Shaping a Minibinder Against an Actinoplanes HxlR Family Regulator

A lysine stood beside a patch of leucine and isoleucine side chains on the target, an HxlR family transcriptional regulator from Actinoplanes, placing a positive charge next to a hydrophobic surface. All structures and binding effects described here were computed, not measured.

Target sequence: MAVTTKELCSVRRDVLGHVGGKWSSLVLILLETGPRRYSEIHRSSQINQRMLTLSLHQLERDGLVARSAGNTDYELTEAGRSLVEVIKSLISWTDRHYDHIVVSRDRHATATSNASAMSAGRDNSAM

Starting binder, 63 residues: SRARTILSRMKYALPFVDSEQQGKNILEMYEREAKANPEAYNSEEYKKLKEKYEKRIEELRQQ

A model of the two together, with the target as the first chain:
Amino acid sequence: MAVTTKELCSVRRDVLGHVGGKWSSLVLILLETGPRRYSEIHRSSQINQRMLTLSLHQLERDGLVARSAGNTDYELTEAGRSLVEVIKSLISWTDRHYDHIVVSRDRHATATSNASAMSAGRDNSAM
Amino acid sequence: SRARTILSRMKYALPFVDSEQQGKNILEMYEREAKANPEAYNSEEYKKLKEKYEKRIEELRQQ
């Protein structure tokens, strides 16, 4: 099968979206415990029905989730299980860099606040 | 081990808990799985994970 550069870029973006997407990532993680009905995923995830239906459709389209023949249960495919490991690796990476990120956020917030205070031209607010 | 697998799954779902009801329902789901495996259910790690879920749920209740 021939794959265009545009199609490859779109597939990469979609898969990155699944990893970074709040709903897609949660659905994938919840299915790691085994096959689940739509209603059970809905109850556990608390994702509104429109977004859950869309997320499951997109995951099915990309071959990350499947429904068994004659079955309403959603389950991870081998590719889906592999992607869950990538999601876990990203969470672990975030945990390892947590302190650095928090410090960086604090420095950025302080710099932004100082820049705003200077540009406001106020001379009497510090009384 | 199966106990470590159950607890690992429970651990990695916690970052996605963003509402009180979601947290309760996810905790209930993992607790049901853990109760089927006494090694997991009786572990100190399970107790600590459940406490983390309960703390997060309470934080979300107060929003």

The binder's first helix laid Phe16 on that patch and Tyr12 against target Lys88 and Ile91. In the following loop, Asp18 paired with the lysine, target Lys22. The second helix ran along target residues 30 to 46. Each trial mutated the current lead, initially this starting binder, and was compared with it.

Trial 1, Asp18 to Arg with Met29 to Gln, appeared to compromise predicted binding severely. Arg18 replaced the salt bridge to target Lys22 with a like charge, while polar Gln29 gave up methionine's packing on target Leu30 and only grazed Arg36 and Ser44. Either change could have been costly.

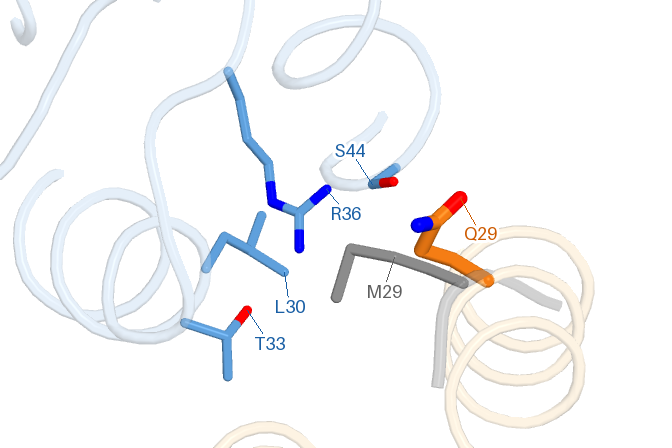
Met29 to Gln near target Leu30 and Arg36, with the old side chain gray, the new one orange and target residues blue. Here and below, any dashes link polar atoms that lie close in one sampled model; the text follows the consensus of the predictions, so the two can differ.

Trial 2, Phe16 to Leu with Gln21 to Glu, was likely a major setback. The ring had covered target Ser25, Leu26, Ile29 and Ile91, and Gln21 had rested on target Gln46. The variant could not be placed reliably, perhaps because leucine filled the patch less well.

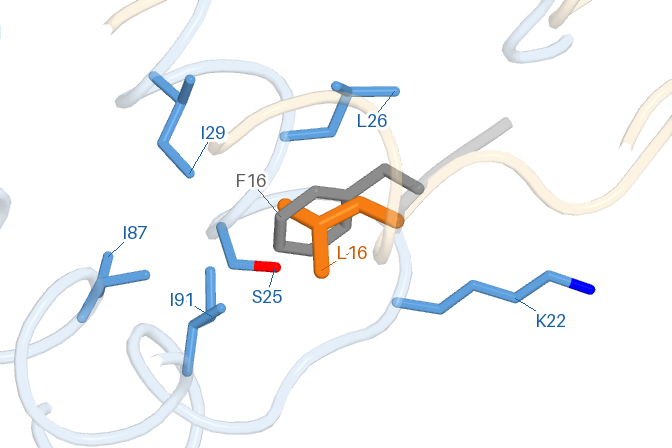
Phe16 to Leu among target Ser25, Leu26, Ile29 and Ile91.

In trial 3, the binder bearing Thr5 to Lys and Met29 to Phe outperformed the current lead in predicted binding. Phe29 kept methionine's contacts with target Leu30 and Arg36 and added Thr33 and Ser44. Position 5, in the first helix, made no lasting contact before or after, so the broader ring was the likelier cause. Both mutations were carried forward.

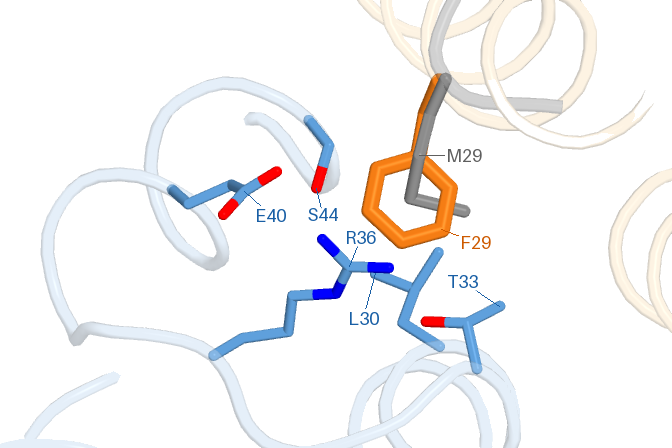
Met29 to Phe beside target Leu30, Thr33, Arg36 and Ser44.

For trial 4, Phe16 to Ile with Asn25 to Asp, predicted binding was far lower, and no dependable complex emerged. Isoleucine lacked the ring's flat face. Aspartate could not donate the hydrogen bond that Asn25, in the second helix, had made to the backbone of target Arg43.

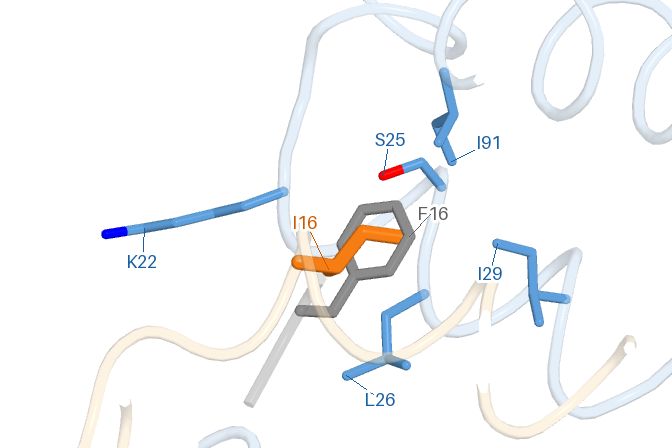
Phe16 to Ile near target Leu26, Ile29 and Ile91.

Trial 5 introduced Glu51 to Ala and Lys52 to Met, and predicted affinity was maintained. Both positions lay in the fourth helix, without steady target contact in either form. The current lead was kept.

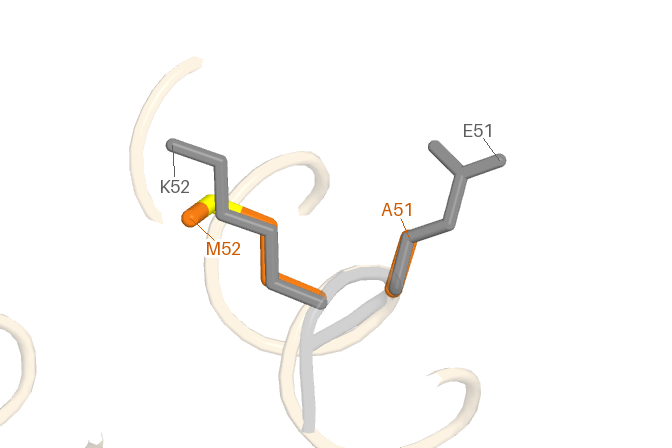
Glu51 to Ala and Lys52 to Met, with no target residue near enough to draw.

Trial 6, Gln21 to Glu with Tyr30 to Val, appeared neutral in the prediction and was not adopted. In the second helix, Glu21 packed more closely on target Gln46, while the smaller Val30 nearly lost target Leu30. Tolerance of Glu21 here pointed toward Leu16 as the problem in trial 2.

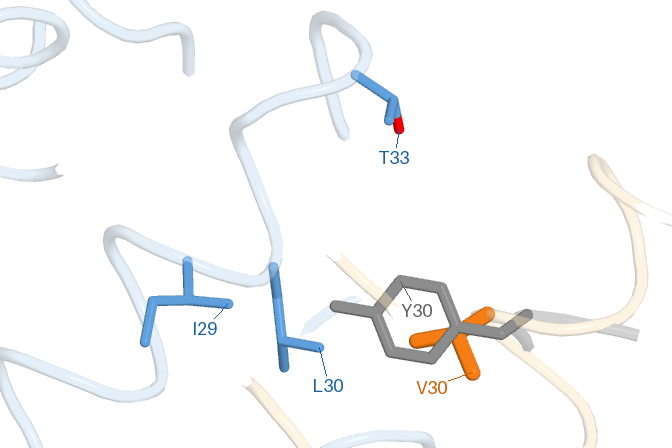
Tyr30 to Val beside target Ile29, Leu30 and Thr33.

Trial 7, Ala13 to Gly with Arg32 to His, was likely a large step backward. Ala13 had brushed target Ile29, and Arg32 had formed a salt bridge with target Glu40. No reliable pose remained to explain the result, although glycine may have loosened the first helix.

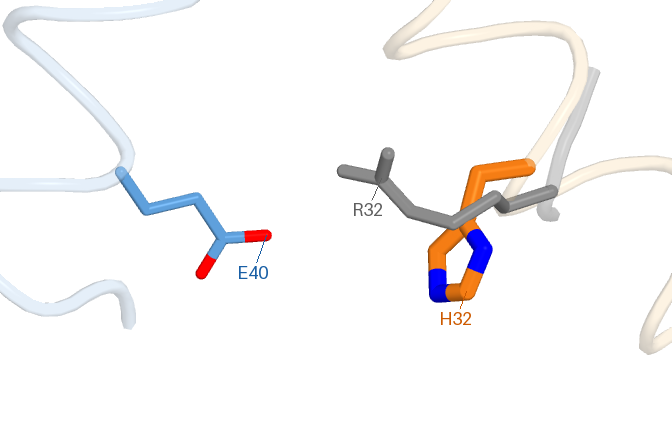
Arg32 to His near target Glu40.

In trial 8, the binder with Asp18 to Asn and Glu33 to Arg fell short of the current lead in modelled binding. Uncharged Asn18 scarcely reached target Lys22. In the second helix, Arg33 still packed on target Thr33 but brought a positive charge to target Arg36, formerly its salt bridge partner. Losing two charge pairs plausibly explained the decline.

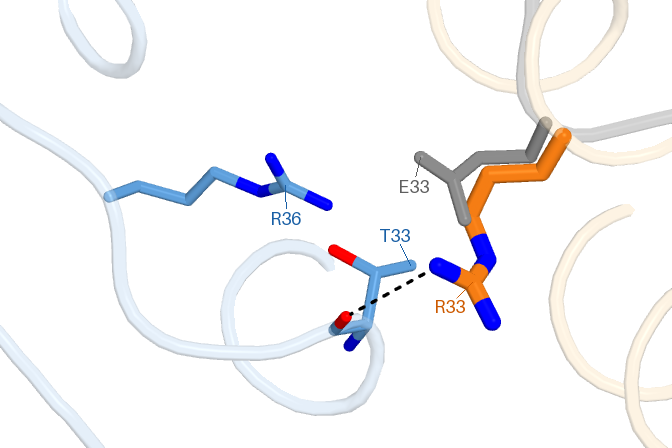
Glu33 to Arg beside target Thr33 and Arg36.

For trial 9, Phe16 to Trp with Phe29 to Leu, computed binding was much lower. Trp16 retained most of the patch but lost target Ile91, suggesting that a larger ring fitted no better. Leu29 kept only target Arg36 of its four neighbors.

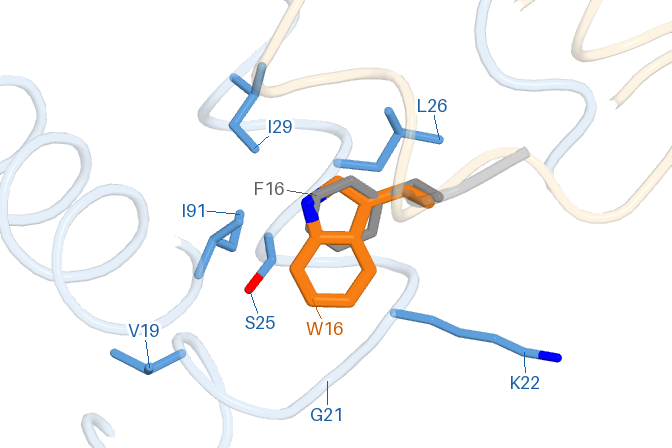
Phe16 to Trp among target Lys22, Leu26, Ile29 and Ile91.

Trial 10 brought Tyr12 to Met and Asn25 to Tyr, and predicted affinity worsened. Met12 added packing on target Ile29 and Ile87 but lost the hydrogen bond to Ser92. Tyr25 lay against target Arg43, Ser44 and Gln46 without bonding to the Arg43 backbone. The extra packing apparently did not compensate.

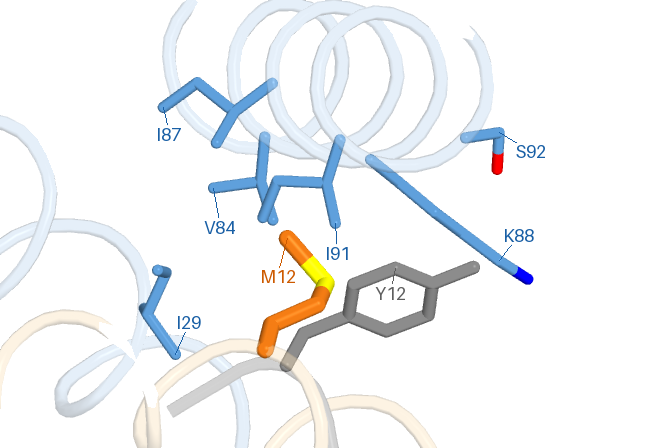
Tyr12 to Met among target Ile29, Ile87, Lys88, Ile91 and Ser92.

Trial 11, Ser8 to Met with Phe16 to Gly, appeared to weaken modelled binding greatly, leaving no credible pose. Ser8, in the first helix, had only skimmed target Lys88. Glycine removed a ring that had touched five target residues, making it the stronger suspect.

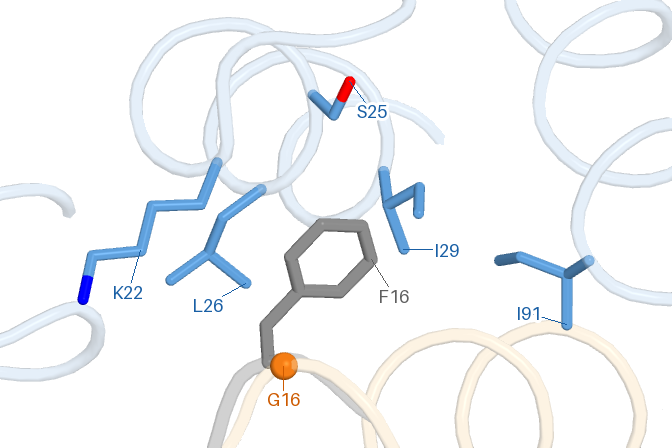
Phe16 to Gly, laid onto the earlier design's pose, near target Leu26, Ile29 and Ile91.

Trial 12, Asn25 to Ile with Phe29 to Leu, was likely a severe setback. Ile25 packed on target Arg43 but could not hydrogen bond to its backbone, and Leu29 made only faint contact with target Leu30 and Arg36. Binder Glu33 also lost its salt bridge, so the second helix seemed less firmly seated.

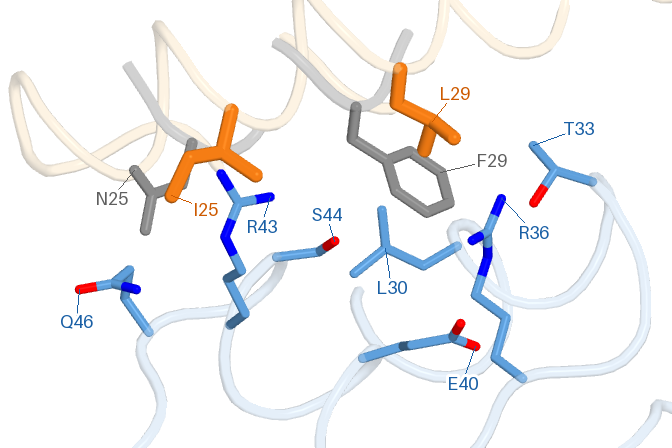
Asn25 to Ile and Phe29 to Leu near target Leu30, Arg36, Arg43 and Ser44.

In trial 13, the binder carrying Arg9 to Ser and Leu60 to Ala far surpassed the current lead in predicted binding. Arg9, in the first helix, had packed on target Glu32 and Thr33. Ser9 hydrogen bonded to Glu32 and the backbone of target Ile29, while binder Arg2 and Ser8 gained bonds to the target's Thr33 backbone and Lys88, respectively. Position 60, in the fourth helix, had no steady target contact, so the small serine probably let the first helix settle better. Both mutations were carried forward.

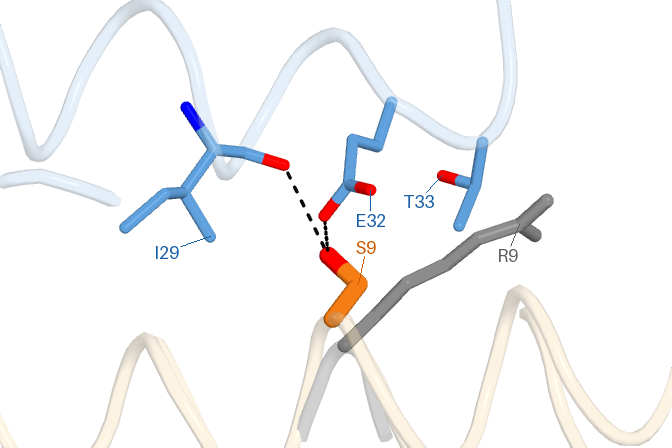
Arg9 to Ser beside target Ile29, Glu32 and Thr33.

For trial 14, Asp18 to Ser with Glu33 to Lys, expected binding was far lower, and the binder could not be positioned with confidence. As in trial 8, the acidic partners of target Lys22 and Arg36 disappeared together, so their separate contributions remained unknown.

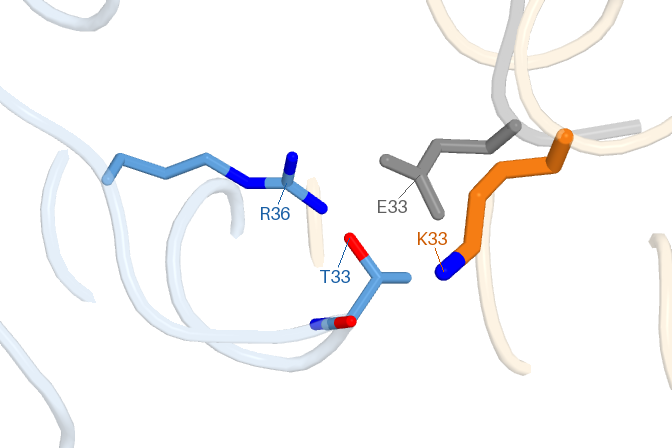
Glu33 to Lys, laid onto the earlier design's pose, near target Thr33 and Arg36.

Trial 15 made Tyr12 to Thr and Arg32 to Lys, and predicted affinity held steady, leaving the current lead in place. Thr12 packed on target Ile29 and Lys88 but lost Ile91 and Ser92, and Lys32 dropped the salt bridge to target Glu40. These contacts thus seemed dispensable, shifting suspicion toward Tyr25 in trial 10 and Gly13 in trial 7.

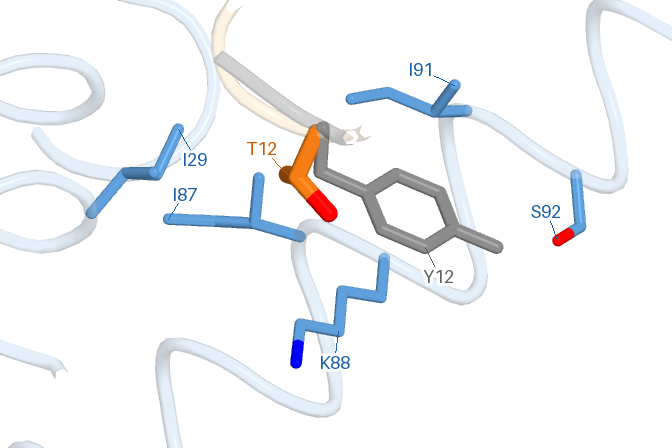
Tyr12 to Thr near target Ile29, Lys88, Ile91 and Ser92.

Trial 16, Gln22 to Leu with Ile26 to Lys, appeared to impair computed binding sharply. In the second helix, Leu22 kept packing but forfeited a hydrogen bond to the backbone of target Ser45, while Lys26 put a charged side chain against hydrophobic target Leu26. Binder Ser9 also lost target Glu32. Either mutation could have disturbed the fit.

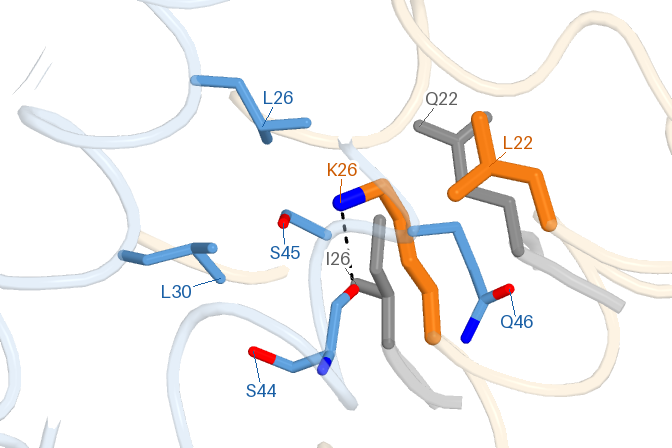
Gln22 to Leu and Ile26 to Lys near target Leu26, Ser45 and Gln46.

Trial 17, Glu28 to Ala with Phe29 to Leu, was likely a wash and was not adopted. Ala28 gave up a salt bridge to target Arg43, and Leu29 packed only on target Arg36. The contacts did not explain this tolerance, but it suggested that Trp16 and Ile25 had done much of the damage in trials 9 and 12, although those began from an earlier lead.

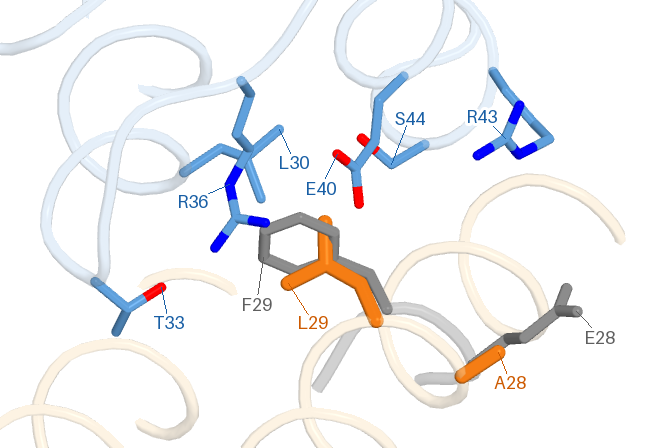
Glu28 to Ala and Phe29 to Leu near target Leu30, Arg36 and Arg43.

The best design came from trial 13 and combined Thr5 to Lys, Arg9 to Ser, Met29 to Phe and Leu60 to Ala. Its interface was confidently modelled, and its predicted binding far exceeded that of the starting binder.

Final sequence: SRARKILSSMKYALPFVDSEQQGKNILEFYEREAKANPEAYNSEEYKKLKEKYEKRIEEARQQ

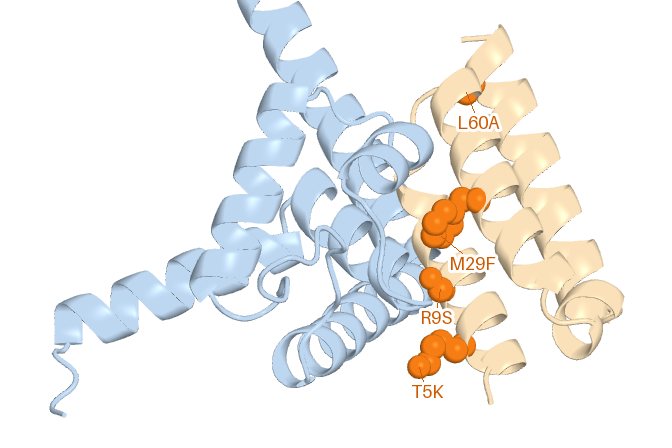
The final complex, with the target pale blue, the binder pale orange and side chains that differ from the start as orange spheres.

Because mutations came in pairs, the lessons for single positions were inferences. The predictions favored phenylalanine at binder position 16, over target Leu26, Ile29 and Ile91; every variant with a smaller or larger replacement fared far worse. They also favored hydrogen bonds to the target backbone, from a small serine at position 9 to Ile29, from Gln22 to Ser45 and from Asn25 to Arg43. Acids at binder positions 18 and 33 suited target Lys22 and Arg36. Positions 26 and 29 appeared to prefer hydrophobic side chains, with phenylalanine at 29 making the broadest contact, although leucine was tolerated once. Binder positions 12, 21, 28, 30 and 32 each accepted a substitution. The changes to avoid were positive charges facing target Lys22 or Arg36, a charge against target Leu26, glycine in the first helix, and trading a backbone hydrogen bond for packing alone.